Researcher: A binder has to cover a protein's greasy patches while satisfying the charged and polar groups around them. Our target is a RanBP2-type domain-containing protein from Vibrionales.

Target: MRIYSASTPTEAHIVCELLKSQQIDCEVRGEGVFGLQGEIPFGESSEPYVWLLDPEQAKHANTVIEQFNNADVGSNWLCNQCGEMNEPQFGACWQCGQAAP

Starting minibinder, 76 residues: QSFLSFLARLSRRFRKDFPEDIRKNPKLMRMMQRRFTKTEEGRRLLEEMRRKAGSSKSLNELILLVIEEKFKEFNQ

Co-folded model of the target and the binder:
């Protein structure tokens, strides 16, 4: 089943690899022309997508995709080591490397 | 091990234009920031790249440079 529509082959492949890292069986489809080097004039069929191979994993797959789409949800946080303001998606301070609380 | 496996799989999919595609897509860039900064191995790769490429590089620039380096290693 189609589980994610991407705007580029790079996005489709990254989402697919993210799902596979969570042990979700999927593959990129609709990318035949985007997977090639060079200029490709295929405006109408240019949307690659991620295909879920096991429909029973759909709930888990949608949870992973929602986290990907909402990665910046949350509050900014101050580093207690250097005082730099960090965005919620940062796992550590971008300035000094202190781990996020 | 999930982070290293993720990078290895991503490196096998590399094309010459993928760093630009990641940079242009805020969702992809934020996901990369999260994965690189949340793991000890990711932070180590960024620190090593910061030493090689210069302390003036942004987090995003360092991430893209690490990805490019892994692409070169895979294609040897």
């Amino acid at each position: 089943m189609r589980i994610y529509s991407a705007s580029t082959p790079t996005e489709a492949h990254i989402v697919c690899e993210l799902l596979k890292s969570q042990q979700i069986d999927c593959e990129v489809r609709g990318e035949g022309v985007f997977g090639l080097q060079g200029e490709i004039p295929f405006g109408e069929s240019s949307e690659p997508y991620v295909w879920l191979l096991d429909p029973e994993q759909a709930k888990h797959a949608n949870t992973v995709i929602e986290q990907f789409n909402n990665a910046d949800v949350g509050s900014n946080w101050l580093c207690n080591q250097c005082g730099e303001m960090n965005e919620p998606q940062f796992g550590a301070c971008w300035q000094c490397g202190q781990a996020a609380p | 091990q999930s982070f290293l496996s993720f990078l290895a799989r991503l490196s096998r999919r590399f094309r010459k234009d993928f760093p630009e595609d990641i940079r242009k897509n805020p969702k992809l860039m934020r996901m990369m920031q999260r994965r690189f900064t949340k793991t000890e191995e990711g932070r180590r790769l960024l620190e090593e790249m910061r030493r090689k490429a210069g302390s003036s590089k942004s987090l995003n620039e360092l991430i893209l440079l690490v990805i490019e380096e892994k692409f070169k290693e895979f294609n040897q």

Modeller: Every structure and binding effect here is computed, not measured, and may be mistaken.

Researcher: What does Arg35Ile do in the binder's third helix? The starting design has no reliable placement, so the arginine's partners are unknown.

Modeller: It far outperforms the start in silico and is kept. Isoleucine rests against target Leu18 and Phe68, a nonpolar patch that probably suits a hydrocarbon better than a charge.

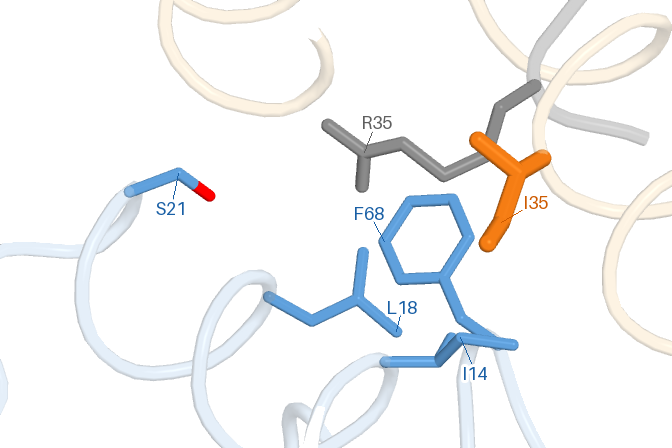
Arg35Ile beside target Ile14, Leu18, Ser21 and Phe68, with the old side chain gray, the new one orange and target residues blue. Throughout, dashed lines are the polar contacts of just the one model drawn; only those that persist from model to model count as bonds in the text.

Researcher: And Ile35Leu, swapping the side chain on that patch for its isomer?

Modeller: That underperforms the best design so far. Leucine keeps target Phe68 but loses Leu18, suggesting that shape matters as well as greasiness. Isoleucine stays.

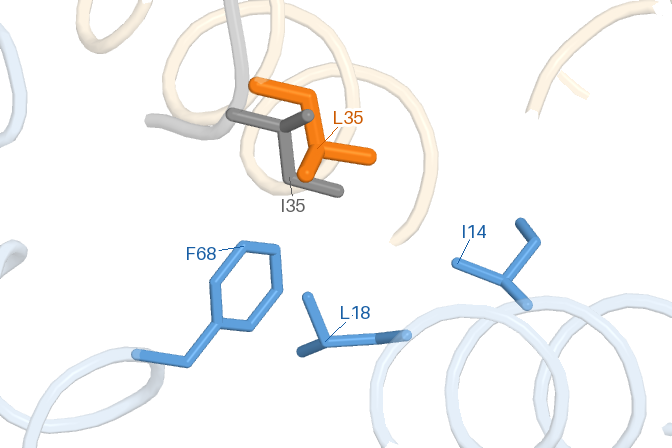
Ile35Leu with target Ile14, Leu18 and Phe68.

Researcher: In the first helix, binder Phe6 lies against target Ile14, Glu17 and Leu18. What about Phe6His?

Modeller: It underperforms in silico. Histidine hydrogen-bonds to target Glu17 and meets Lys20 and Ser21, but leaves Ile14 and Leu18. The polar contacts apparently cannot replace that nonpolar cover.

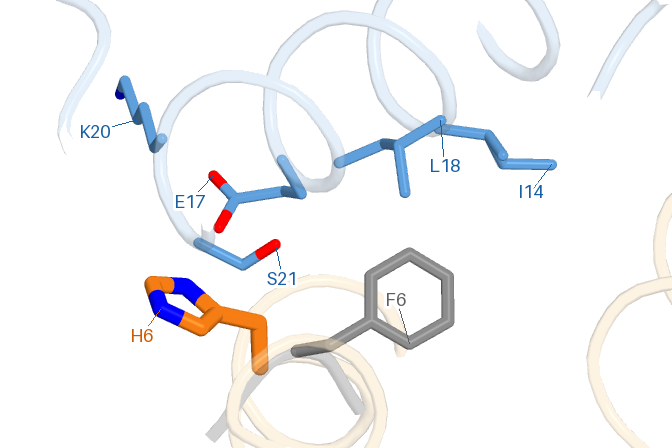
Phe6His with target Ile14, Glu17, Leu18, Lys20 and Ser21.

Researcher: Arg50Trp, in the fourth helix, replaces a residue that touches and hydrogen-bonds to target Gln95. How does it fare?

Modeller: This variant underperforms. Tryptophan still touches Gln95, but without the hydrogen bond, and binder Gln33 loses its bond to target Gln89. Either loss could contribute.

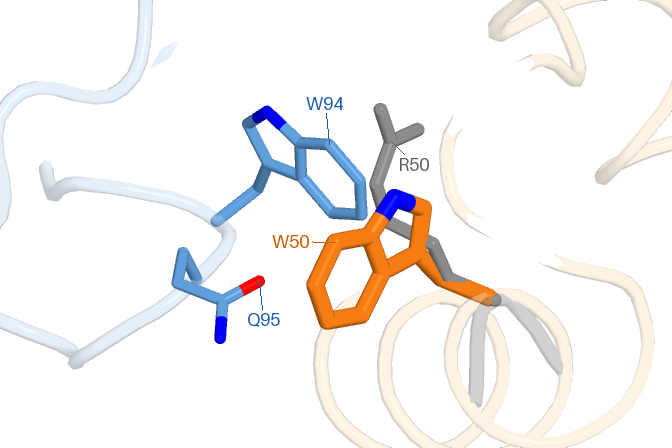
Arg50Trp with target Trp94 and Gln95, the old binder overlaid on the new pose.

Researcher: Binder Leu59, in the fifth helix, sits against target Phe90 and Trp94. What happens with Leu59Met?

Modeller: It roughly ties in silico, so leucine stays. Methionine reaches both rings, and seems a comparable nonpolar partner for them.

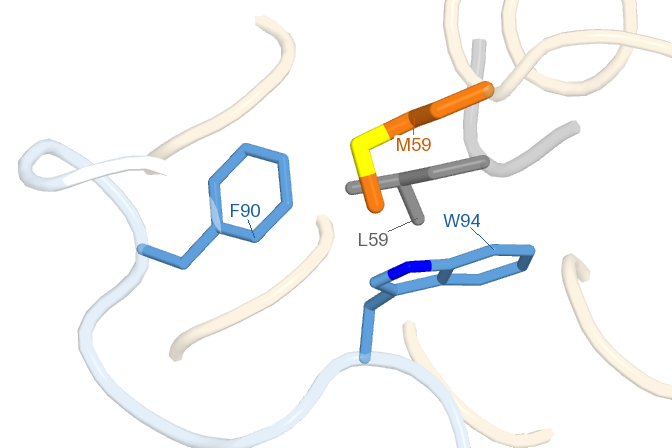
Leu59Met with target Phe90 and Trp94.

Researcher: What of Phe18Glu in the second helix, where the ring contacts target Thr10 and Ile14?

Modeller: It underperforms the best design so far. Glutamate finds no lasting partner, and binder Asp21 loses its hydrogen bond to target Thr10. A carboxylate is probably poor cover for target Ile14.

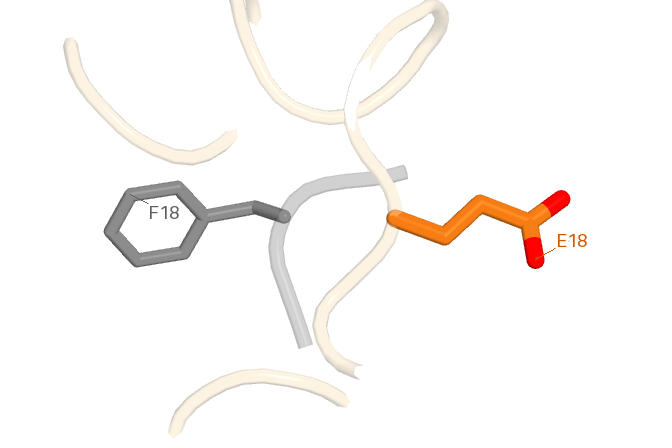
Phe18Glu, the old binder overlaid on the new pose, with no target residue near enough to draw.

Researcher: Binder Arg9, in the first helix, leans on target Glu17 and forms a salt bridge with it. How does Arg9Ile compare?

Modeller: In silico, it underperforms. Isoleucine still touches Glu17 but cannot pair with its charge, which is the likely cost.

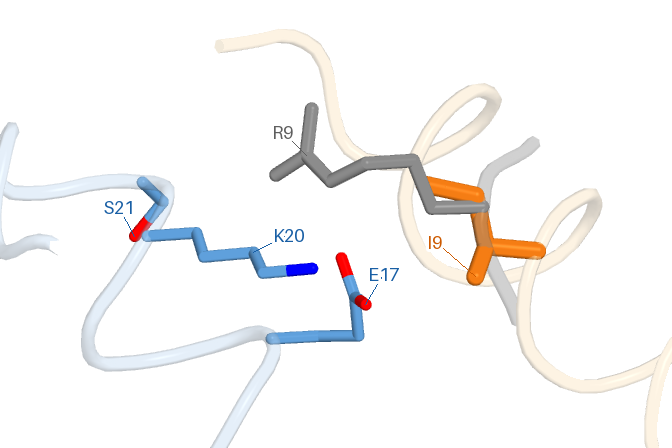
Arg9Ile with target Glu17, Lys20 and Ser21.

Researcher: Phe14Tyr adds a hydroxyl to a binder loop residue that contacts target Thr10 and His13. What follows?

Modeller: The variant underperforms. Tyrosine keeps both contacts and adds a hydrogen bond to the backbone of target Pro9, while binder Met31 loses touch with target Asn69. These changes don't clearly explain the result.

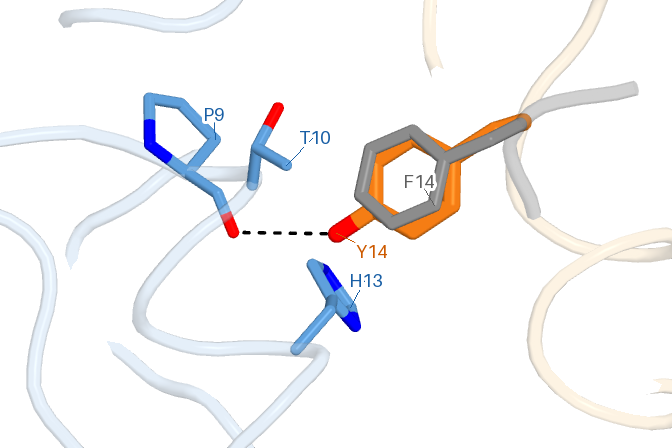
Phe14Tyr with target Pro9, Thr10 and His13.

Researcher: And Lys57Phe, at a loop position that only grazes target Trp94?

Modeller: It comes out about level and is not kept. The ring makes no persistent target contact, so its nonpolar surface probably goes unused.

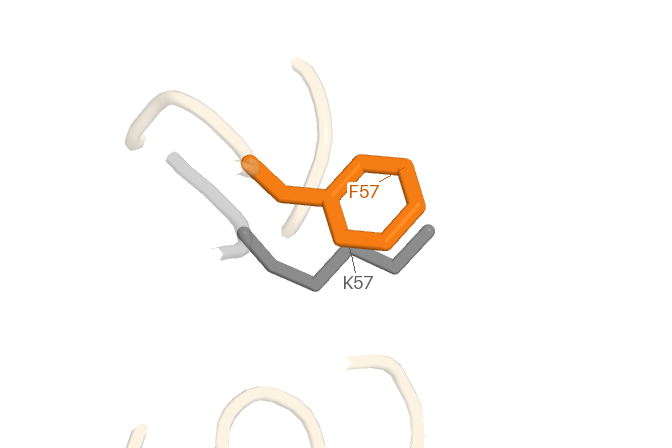
Lys57Phe, with no target residue near enough to draw.

Researcher: What does Phe6Trp do to the contact with target Ile14, Glu17 and Leu18?

Modeller: It performs much like the best design so far, which keeps Phe6. Tryptophan lies against target Glu17 and Leu18 and hydrogen-bonds to the backbone of Ile14. Taken with histidine, this suggests the position suits a large, mostly nonpolar ring.

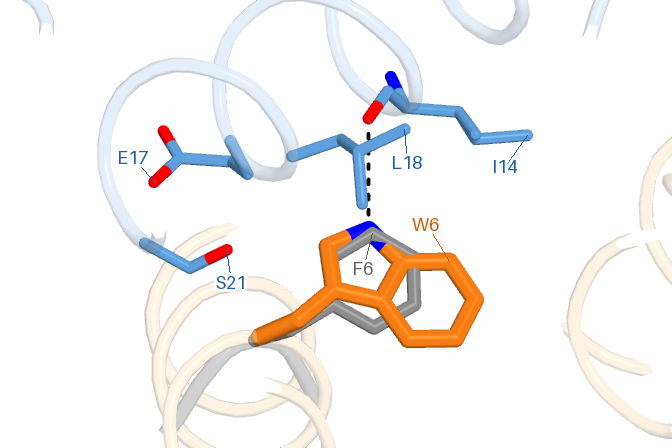
Phe6Trp with target Ile14, Glu17, Leu18 and Ser21.

Researcher: Binder Ser2, in the first helix, just brushes target Ser21. What about Ser2Phe?

Modeller: It outperforms the best design so far by a wide margin in silico, and is carried forward with Arg35Ile. The ring meets target Leu18, Gln22 and Phe68, plausibly extending cover of the patch beside binder Ile35. Other contacts shift too: binder Arg9 gains target Lys20 and Ser21, while hydrogen bonds to target Tyr4 and Thr10 disappear.

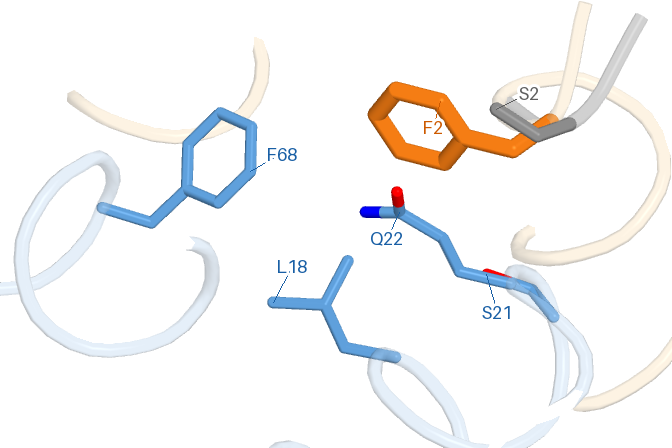
Ser2Phe with target Leu18, Ser21, Gln22 and Phe68, the old binder overlaid on the new pose.

Researcher: In this design, binder Leu59 touches target Phe90 and Trp94 and shares a backbone hydrogen bond with Cys93. How does Leu59Pro do?

Modeller: It underperforms heavily. Proline still meets both rings, but the backbone bond is gone. Proline has no amide hydrogen to donate and restricts the backbone, either of which may matter.

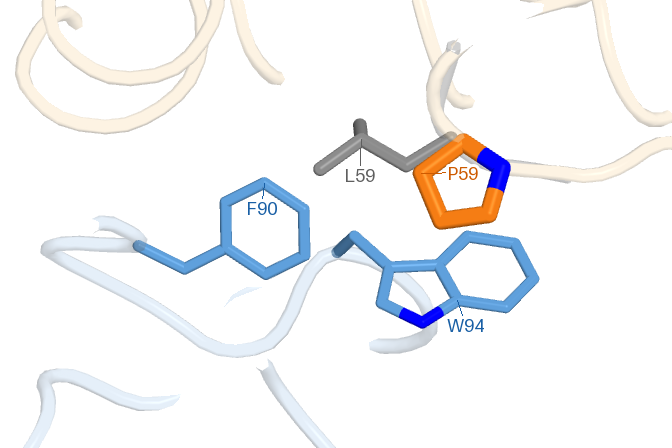
Leu59Pro with target Phe90 and Trp94, the old binder overlaid on the new pose.

Researcher: Glu47Gln neutralizes a fourth-helix residue with no stable target contact. What is the result?

Modeller: The variant greatly underperforms in silico, although glutamine touches target Gln95 and hydrogen-bonds to its backbone. Elsewhere, binder Gln33 loses packing against target Phe90, as does binder Arg34 against target Asn70 and Glu87. Other contacts form, so the cause is unclear.

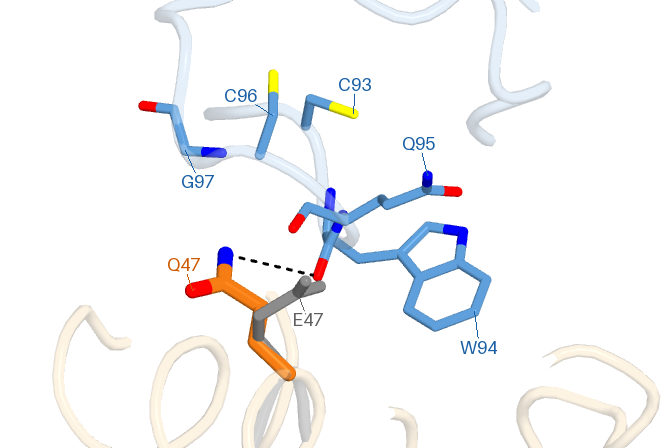
Glu47Gln with target Trp94, Gln95 and their neighbours, the old binder overlaid on the new pose.

Researcher: And Leu59Val, at the position contacting target Phe90, Trp94 and the Cys93 backbone?

Modeller: It underperforms by a large margin. Valine keeps the rings but loses the backbone bond despite having an amide hydrogen. Since methionine is tolerated in the earlier design, crowding near the backbone may be what valine and proline have in common.

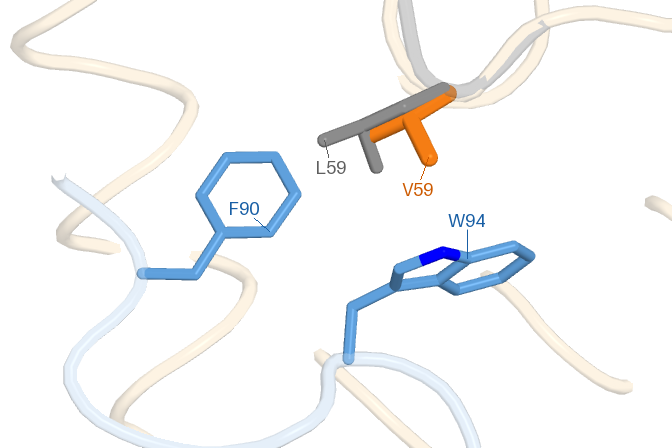
Leu59Val with target Phe90 and Trp94, the old binder overlaid on the new pose.

Researcher: Binder Lys70, in the fifth helix, has no regular partner on the target. What does Lys70Ala do?

Modeller: In silico it underperforms sharply. Alanine has no partner either, yet binder Arg34 loses its contact with target Asn70 and its salt bridge to Glu87. The effect may be indirect, as the local contacts don't explain it.

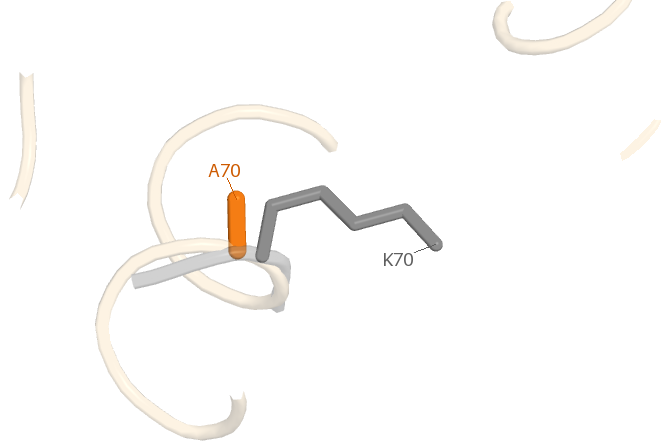
Lys70Ala, the old binder overlaid on the new pose, with no target residue near enough to draw.

Researcher: Binder Lys38, in the third helix, pairs with target Asp72, hydrogen-bonds to the backbones of Gln67 and Asn70, and touches Gln89. What about Lys38His?

Modeller: It far underperforms the best design so far. Histidine instead touches target Phe68 and Gly91, bonding to the latter's backbone, and binder Arg34 loses its salt bridge to target Glu87. Shorter and mostly neutral, histidine probably cannot sustain lysine's network.

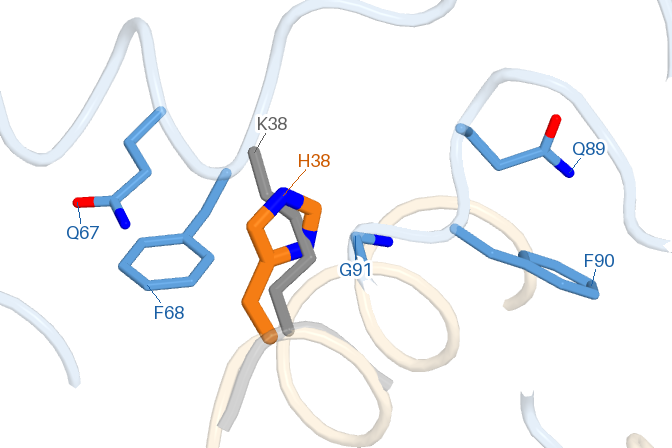
Lys38His with target Gln67, Phe68, Gln89, Phe90 and Gly91, the old binder overlaid on the new pose.

Researcher: Which design is best overall?

Modeller: The one carrying Arg35Ile and Ser2Phe. It far outperforms the start in silico, with a confidently predicted interface.

Final design: QFFLSFLARLSRRFRKDFPEDIRKNPKLMRMMQRIFTKTEEGRRLLEEMRRKAGSSKSLNELILLVIEEKFKEFNQ

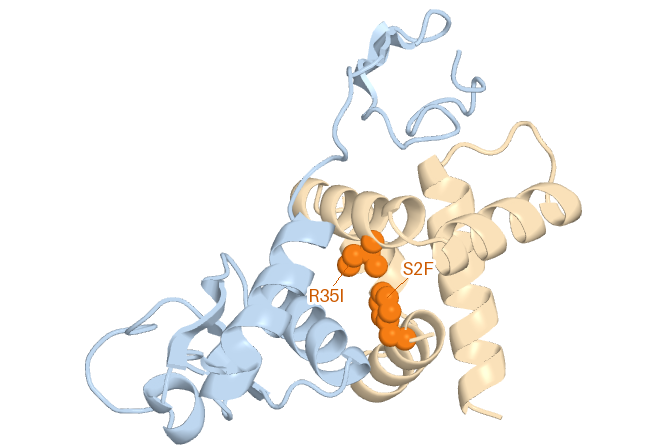
The final complex, target pale blue and binder pale orange, with binder Phe2 and Ile35 as orange spheres.

Researcher: What does this target want from a binder?

Modeller: The predictions favor nonpolar cover over target Ile14, Leu18 and Phe68. On the binder, that means phenylalanine at 2, 14 and 18, a large aromatic ring at 6, and isoleucine at 35. At target Phe90 and Trp94, they favor a leucine-like side chain at binder position 59, with its backbone free to bond to target Cys93.

Around those patches, they favor long, positive side chains: binder Arg9 with target Glu17, and binder Lys38 with target Asp72. Binder Arg34 also pairs with target Glu87, though no edit tests it directly.

They disfavor polar replacements on the nonpolar patches, proline or valine at 59, and trading packing for a hydrogen bond. They also favor keeping binder Glu47, Arg50 and Lys70, even though only Arg50 among them steadily touches the target.